A binder for this site has to satisfy two kinds of chemistry at once. The surface offers a greasy strip of methionine and alanine, but acidic side chains sit around it, with histidines at one edge and an asparagine at another. A purely oily binder leaves the charges unanswered, and a purely polar one wastes the strip. The target is a HAD family hydrolase from bacteria, and the binder is a small helical protein of 83 residues. Every structure and every outcome here comes from computation; nothing has been measured at the bench.

The target sequence: MQKRLVLFDIDETMITSDGAGRRAISRVLKDRYDIDPATIKLSMSGKTDPQILTEIMSQAGIDRKEIESAIPSMIEEYLVHLATEIRETKHYIVHDGVEDILAALTMMENAYLGLLTGNVERGARMKLERFKLNHHFPLGAYGSDSASRLDLPHVAKLRADEHFKTTFEPREIVVIGDSIFDVLCAKHYGAVSLAVNSGRTTREELEAQCPDHLFATLADTHTVIDAIFS

The starting binder: SSPLSLDEKRALARREYRRLRAYVEGGASDEAIVALFREVMRELEENGISERTVKLILRGFISLFRDQLSPELIRKLREIIRQ

In silico complex, binder last:
């Protein structure tokens, strides 16, 4: 094993946006369908942007054909609101250790970086731009690529194979994330699951999914690097 | 002279990493690998890559190539990083 493709989730893994995405989603739903944000009970953790909109609209009783036709324009409206929320959010941070880990990985010949995220691509790039992190990630798999997070590791692998002119076997792929879906998509694909307990998913819930590695944070950068190349 | 840009630092680091890999894969002696490891650390730091980043790069190298390095060599290289 002489190379690694390291796929990072964004929200609650690398950054905390203090609910910027949730507020932008809620604004679109309020504007289009007068859905009261206080009535939204859905956990958004680990879901794609289109999936979140679809599930909330379905629970509100909106017809399936209307949902399907509305999603593209609602995503565009969401992105407008997201840009505003990101600019105005006071508690937007990058998690400890992330910048050091990314700096090291981009300087190693056998390490390759990509995104694996439920965000639509433009939203992912907006969220990372605040901290100038986009230059670390030449590619990704996004919520715009599939309705199912389970499909995203294969999408990322295919893009990485083409971009880096190599072939990544599943065991050479490391998925880093904070949600049950990050663990599940990695295991489903046969990739290495590196879970971090930095989001809303409890340690117990993460442990129950049997990730290959589980960290409280990414701040212990030496140990995280060892796990990536284990 | 001017400090290296971020892209230039990445290119330098990747080139030196490639030299280390070539030594290991080419069957260089443990002594040659240790000497190059120290040289690479010095060169990266002298060209403005932080000590913290250099140590992480080299720790990743040891972990990735562990099956091609003797346990004795791994211990030596890890000790060099700690110094």
């Amino acid at each position: 094993m002489q190379k690694r493709l390291v796929l990072f989730d964004i929200d609650e893994t690398m950054i905390t946006s203090d609910g910027a995405g949730r507020r932008a989603i809620s604004r679109v739903l309020k504007d289009r369908y007068d859905i009261d944000p206080a009535t939204i009970k859905l956990s958004m953790s680990g879901k794609t942007d289109p999936q979140i909109l679809t599930e909330i609209m379905s629970q509100a009783g909106i017809d399936r054909k209307e949902i399907e036709s509305a999603i593209p324009s609602m995503i565009e409206e969401y992105l407008v609101h997201l840009a505003t929320e990101i600019r105005e959010t006071k508690h937007y941070i990058v998690h400890d250790g992330v910048e050091d880990i990314l700096a090291a990985l981009t300087m190693m010949e056998n390490a390759y970086l990509g995104l694996l995220t439920g965000n639509v691509e433009r939203g992912a790039r907006m969220k990372l731009e605040r901290f100038k992190l986009n230059h670390h990630f030449p590619l990704g798999a996004y919520g715009s690529d599939s309705a199912s997070r389970l499909d995203l590791p294969h999408v990322a692998k295919l893009r990485a194979d083409e971009h880096f002119k190599t072939t990544f076997e599943p065991r050479e792929i490391v998925v880093i994330g904070d949600s049950i879906f990050d663990v599940l998509c990695a295991k489903h694909y046969g990739a290495v699951s590196l879970a971090v307990n930095s989001g809303r998913t409890t340690r117990e819930e993460l442990e129950a999914q049997c990730p290959d590695h589980l960290f409280a944070t990414l701040a212990d950068t030496h140990t995280v690097i060892d796990a990536i190349f284990s | 002279s001017s400090p290296l840009s971020l892209d230039e630092k990445r290119a330098l680091a990747r080139r030196e990493y490639r030299r280390l890999r070539a030594y290991v894969e080419g069957g260089a002696s443990d002594e040659a690998i240790v000497a190059l490891f120290r040289e690479v650390m010095r060169e990266l730091e002298e060209n403005g890559i932080s000590e913290r980043t250099v140590k992480l790069i080299l720790r990743g190298f040891i972990s990735l190539f562990r099956d091609q390095l003797s346990p004795e060599l791994i211990r030596k290289l890890r000790e060099i990083i700690r110094q």

On the target, Met107 and Met108 form the greasy centre, with Ala103 and Ala104 beside them. Asp100, Glu109 and Asp226 supply negative charge, His135 and His136 lie at one edge, and Asn110 and Phe229 at another. The starting binder meets this surface with its first and third helices and the loop before the third. Its Leu6 touches His135, its Ala13 and Ile49 rest on Met107, and its arginines 18, 52 and 59 pair with Glu109, Asp100 and Asp226.

How should the Y17F + L56M + L64V variant be ranked against the starting design in binding the target? About level, by prediction, so the starting design remains the best so far. Phe17 keeps the contacts of Tyr17 with the target's Met108 and Glu109 and adds Asn110. Met56 gives up His222 but reaches Ile101 and Ile225, while Val64 loses Gln2 and keeps Asn110 and Phe229. All three replacements stay largely nonpolar, which may be why so little shifts, though the trio can't tell us what each does alone.

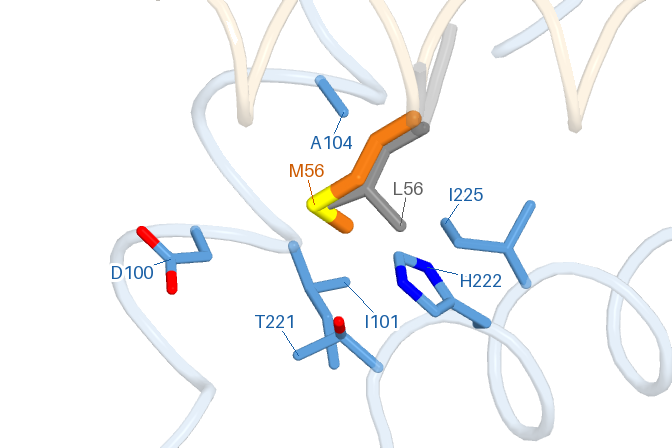
L56M on the binder, with the target's Asp100, Ile101, Ala104, Thr221, His222 and Ile225; the old side chain is gray, the new one orange and the target blue. Throughout, dashed lines are the polar contacts of just the one model drawn; the text follows the consensus of the predictions, so the two can differ.

Were the binder to carry I49Y + F61I, how would it fare against the target relative to the starting design? Much worse, according to the prediction, and the starting design is kept. Before the changes, Ile49 sits in the loop against the target's Met107, and Phe61, on the third helix, only grazes Met108. Afterwards the model can't place the binder reliably, so there are no new contacts to interpret. Either change, or both, could be responsible.

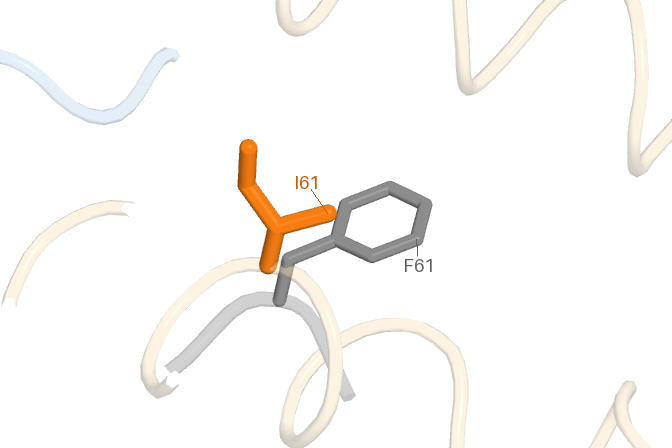
F61I on the binder, with the variant laid onto the earlier design's pose and no target residue close enough to draw.

Suppose A13I were introduced into the binder. What would happen to its binding? It is predicted to weaken greatly, and the starting design stays in place. Ala13 lies on the first helix, directly against the target's Met107. With isoleucine there, the prediction no longer settles on a trustworthy arrangement. A likely reason is size: isoleucine is much bulkier than alanine, and this spot may have no room for it.

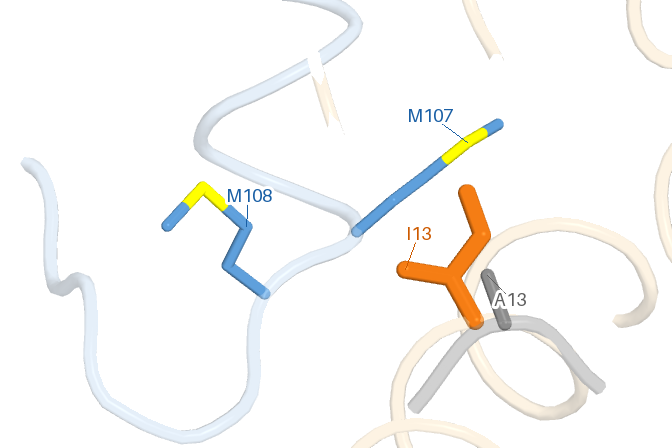
A13I on the binder, with the variant laid onto the earlier design's pose, near the target's Met107 and Met108.

How should the K9I + G60Q variant be ranked against the starting design? Far below it, by prediction, so the starting design is still the one to beat. Neither original residue does much at the interface: Lys9 has a marginal contact with the target's Met107, and Gly60 lightly brushes Met108, Ile225 and Phe229. The variant has no dependable predicted pose. One change removes a charge and the other adds a long polar side chain, but the contacts don't reveal which one does the damage.

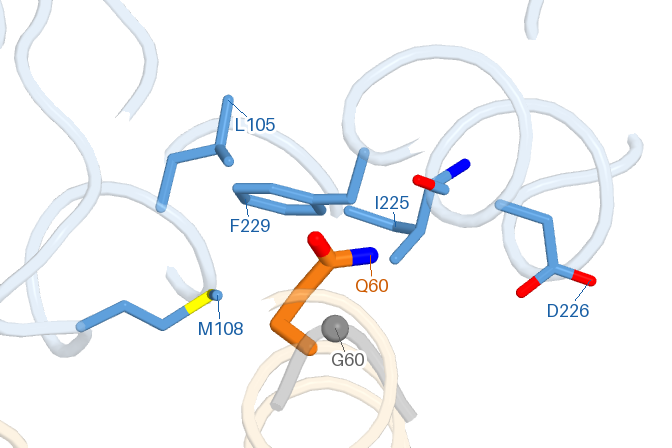
G60Q on the binder, with the variant laid onto the earlier design's pose, near the target's Leu105, Met108, Ile225, Asp226 and Phe229.

Were the binder to carry S63N, how would it fare relative to the starting design? Better, the prediction says, and this variant becomes the best design so far. Residue 63 is on the third helix, facing the target's Asp226. Serine hydrogen-bonds to that aspartate, and so does asparagine. What changes is nearby: Leu56 and Arg59 now touch the target's Ile225, and Thr53 touches Ala104, while Arg66 loses Ser230. The larger polar side chain may suit this spot better, though the contacts don't show how it brings its neighbours closer.

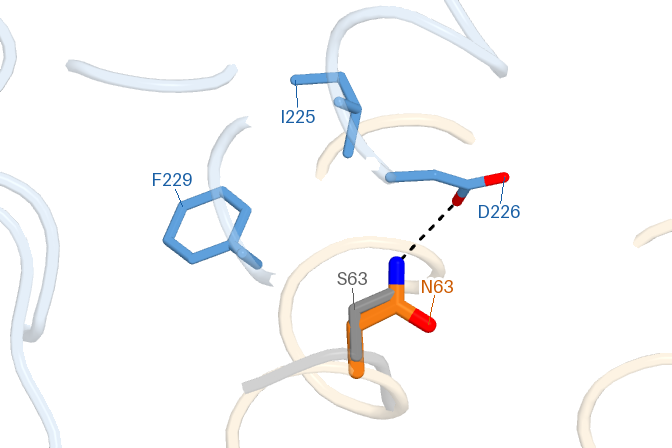
S63N on the binder, with the target's Ile225, Asp226 and Phe229.

Suppose L6F is added to that design. What would happen to its binding? It is expected to improve, and the variant is carried forward. Leu6, near the start of the first helix, touches only the target's His135. Phe6 covers Thr106, Met107, His135 and His136. Arg10 gives up its hydrogen bonds to the two histidines, yet the ranking still rises. The likely explanation is that a broad aromatic ring covers more of this patch than leucine can.

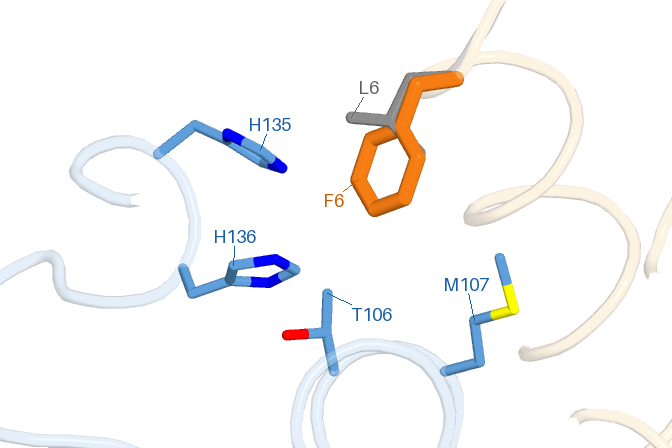
L6F on the binder, with the target's Thr106, Met107, His135 and His136.

How should the I49M variant be ranked against the best design so far? Far below it, by prediction, and the change is dropped. Here position 49 is tested on its own. Ile49 rests on the target's Met107, whereas Met49 has no lasting contact with the target, and the whole binder is predicted to sit differently. Methionine is just as greasy but longer and more flexible, so the compact shape of isoleucine may be what matters in this loop.

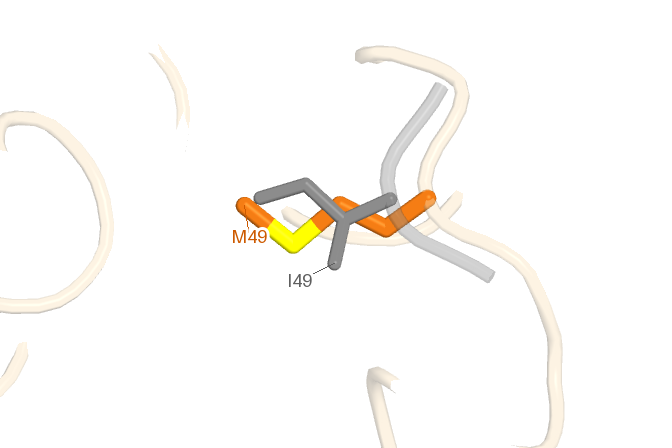
I49M on the binder, with the old binder laid onto the new pose and no target residue close enough to draw.

Were the binder to carry T53V + N63R, how would it fare against the best design so far? Better, in the model's estimate, and both changes are kept. Val53, on the third helix, touches the target's Asp100 as well as the Ala103 and Ala104 that Thr53 already meets. Arg63 swaps asparagine's hydrogen bond to Asp226 for close contact with Asp226 and Phe229. A positive side chain beside an aspartate is a sensible match, as is a nonpolar one beside alanines. Since the two arrive together, the gain can't be divided between them.

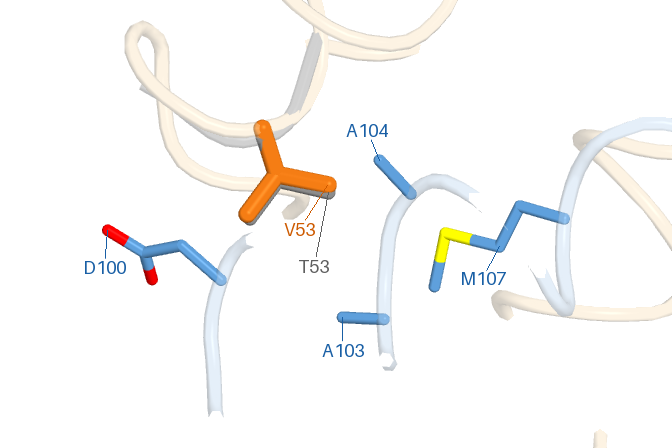
T53V on the binder, with the target's Asp100, Ala103, Ala104 and Met107.

Suppose R14Q + Y17A were introduced. What would happen to binding? Probably little, by prediction, and the best design so far is unchanged. Both residues are on the first helix. Gln14 keeps the side-chain hydrogen bonds to the backbone of the target's Thr106 and Met108, but no longer packs against Met107 and Glu109. Ala17 retains only a faint contact with Glu109, where Tyr17 also reached Met108 and Asn110. The surviving hydrogen bonds may help to hold the ranking steady, but the contacts don't fully explain why so much can be trimmed at so little cost.

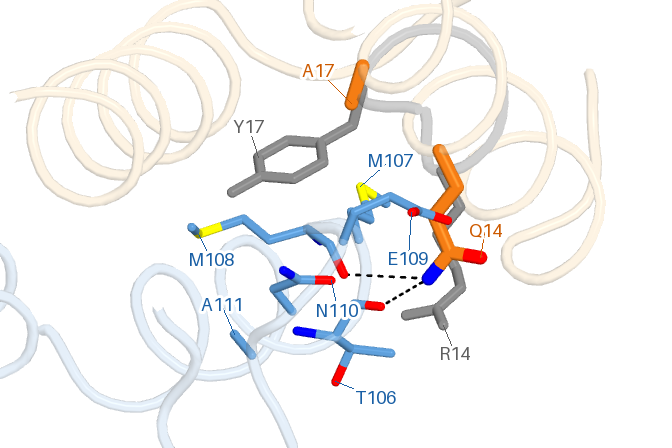
R14Q and Y17A on the binder, with the target's Thr106, Met107, Met108, Glu109, Asn110 and Ala111.

How should the R18K variant be ranked against the best design so far? Roughly level, by prediction, so arginine stays. Arg18, on the first helix, lies against the target's Glu109 and forms a salt bridge with it. Lys18 still lies against Glu109, although the salt bridge is no longer seen. Lysine is also positively charged, which probably preserves much of the attraction.

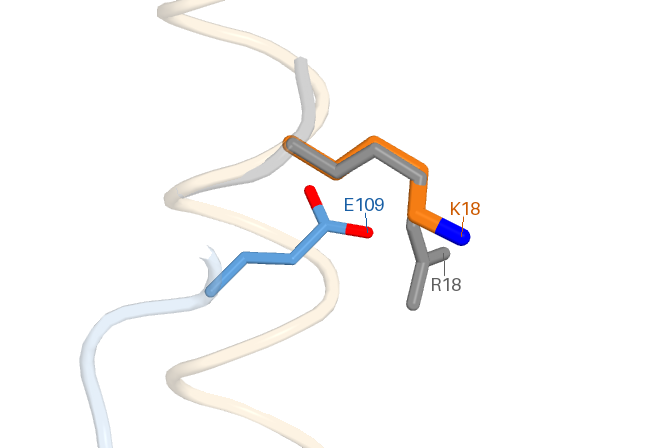
R18K on the binder, with the target's Glu109.

Were the binder to carry I57L + G60N + L64N, how would it fare against the best design so far? Better, the prediction suggests, and all three changes are carried forward. They share the third helix. Leu57 keeps exactly the target contacts of Ile57: Ala104, Met107 and Met108. Asn60 packs against Met108 and hydrogen-bonds to Asn110, where Gly60 had only glancing contacts. Asn64 also hydrogen-bonds to Asn110 and touches Met1, giving up Leu64's contacts with Gln2 and Phe229. Two polar side chains answering a polar target residue is a plausible source of the gain, but the trio doesn't prove it.

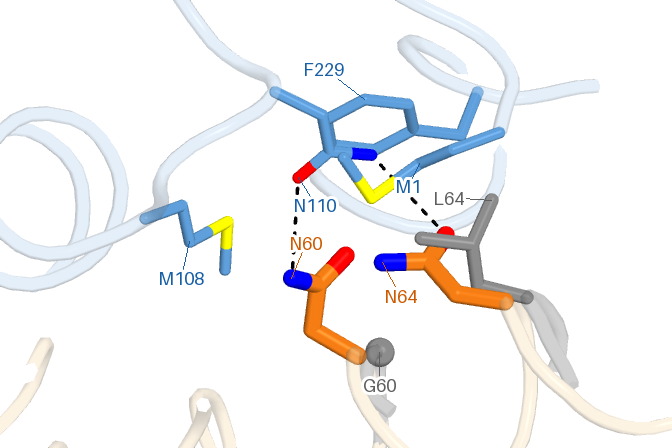
L64N and G60N on the binder, with the old binder laid onto the new pose, near the target's Met1, Met108, Asn110 and Phe229.

Suppose S50H were introduced into the binder. What would happen to its binding? Almost nothing, by prediction, and the variant is set aside. Ser50, in the loop before the third helix, hardly meets the target's Asp100, and His50 finds no stable partner at all. A residue that contributes so little is probably free to vary, at least in this way.

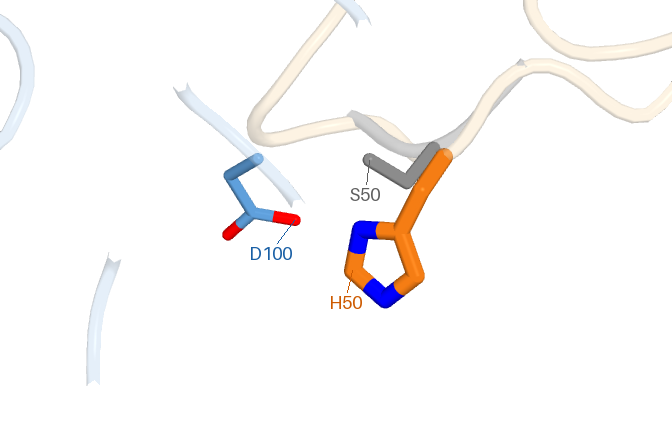
S50H on the binder, with the target's Asp100.

How should the L56E variant be ranked against the best design so far? About level, by prediction, so leucine remains. Leu56, on the third helix, touches the target's Ala104, Thr221, His222 and Ile225. Glu56 loses Ala104 but gains a hydrogen bond to His222. Elsewhere, Leu57 loses Met108 and Arg63 loses its salt bridge with Asp226. New polar contact and lost contacts may roughly cancel.

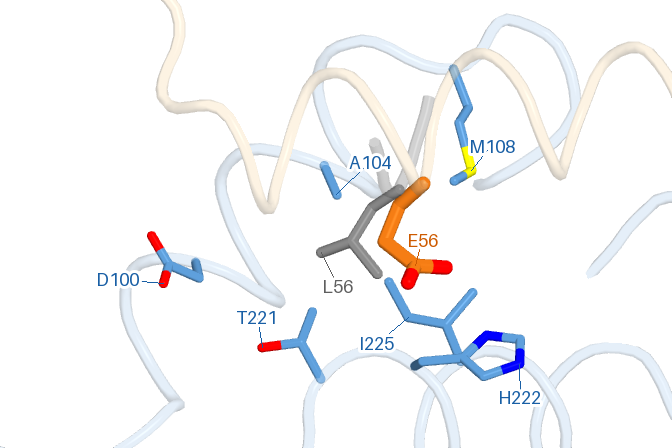
L56E on the binder, with the target's Asp100, Ala104, Met108, Thr221, His222 and Ile225.

Were the binder to carry F6Y + R18Y + N64W, how would it fare against the best design so far? Much worse, according to the prediction, and none of the three is kept. Phe6 had been covering the target's Ala103, Thr106, Met107 and both histidines, Arg18 had been paired with Glu109, and Asn64 had been bonded to Asn110. The variant yields no pose worth trusting. Losing the positive charge at 18 or placing a large aromatic at 64 could each hurt, but nothing here separates them, or clears the tyrosine at 6.

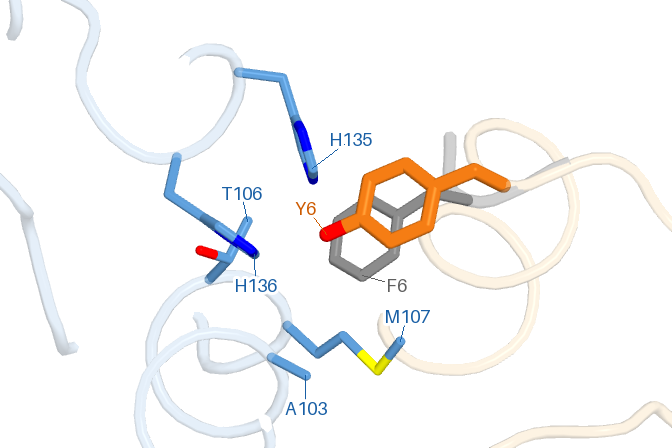
F6Y on the binder, with the variant laid onto the earlier design's pose, near the target's Ala103, Thr106, Met107, His135 and His136.

Suppose N60V were introduced into the binder. What would happen to its binding? It is predicted to weaken greatly, and asparagine stays. Val60 still touches the target's Met108 and even adds Ile225 and Phe229. But the hydrogen bond from Asn60 to Asn110 disappears, and so does the one from Asn64. Valine can't replace that polar contact, and its extra greasy contacts apparently don't make up for it.

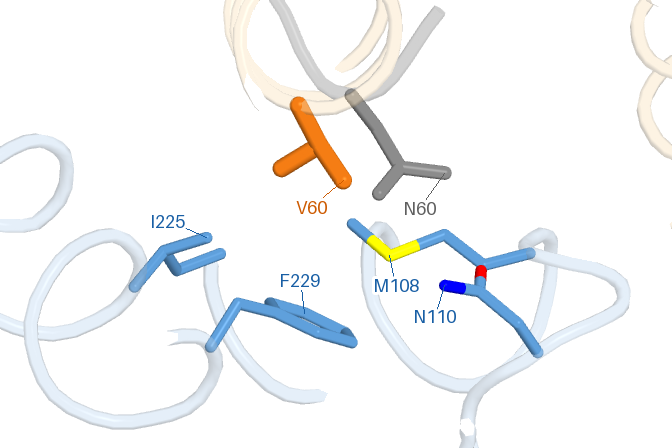
N60V on the binder, with the target's Met108, Asn110, Ile225 and Phe229.

The best design overall is therefore the one carrying L6F, T53V, I57L, G60N, S63R and L64N, with position 63 having passed through asparagine on the way. It is predicted to bind far better than the starting binder, and its modelled interface is confident.

The final binder: SSPLSFDEKRALARREYRRLRAYVEGGASDEAIVALFREVMRELEENGISERVVKLLLRNFIRNFRDQLSPELIRKLREIIRQ

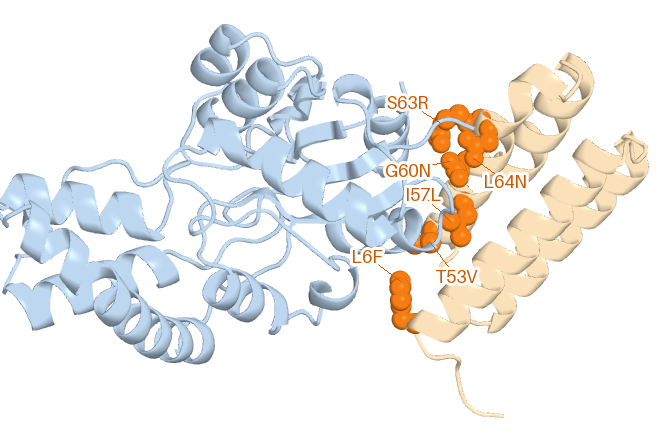
The whole final complex, with the target in pale blue, the binder in pale orange and the side chains that differ from the start as orange spheres.

What, then, does this target want from a binder? At the greasy centre, the predictions favor close-fitting nonpolar side chains: alanine at 13 and isoleucine at 49, both against Met107, and leucine or isoleucine at 57. Avoid isoleucine at 13 and methionine at 49. Tyrosine at 49 also looks risky, though it was tried only alongside another change. By the histidines, phenylalanine at 6 is favored over leucine.

Around the rim, match the charge. Arginine at 18 faces Glu109, and lysine serves about as well; arginine at 52, never varied, faces Asp100. At 63, asparagine beats serine opposite Asp226, and arginine belongs to a further gain shared with valine at 53. Near Asn110, asparagine at 60 is strongly favored over valine, and asparagine at 64 is promising, though its own share is unproven. Some positions look forgiving: 56 accepts glutamate, 50 accepts histidine, and 14 and 17 tolerate trimming together. The broad lesson is to fit the greasy centre snugly, answer the polar rim in kind, and not assume that more oily contact means better predicted binding.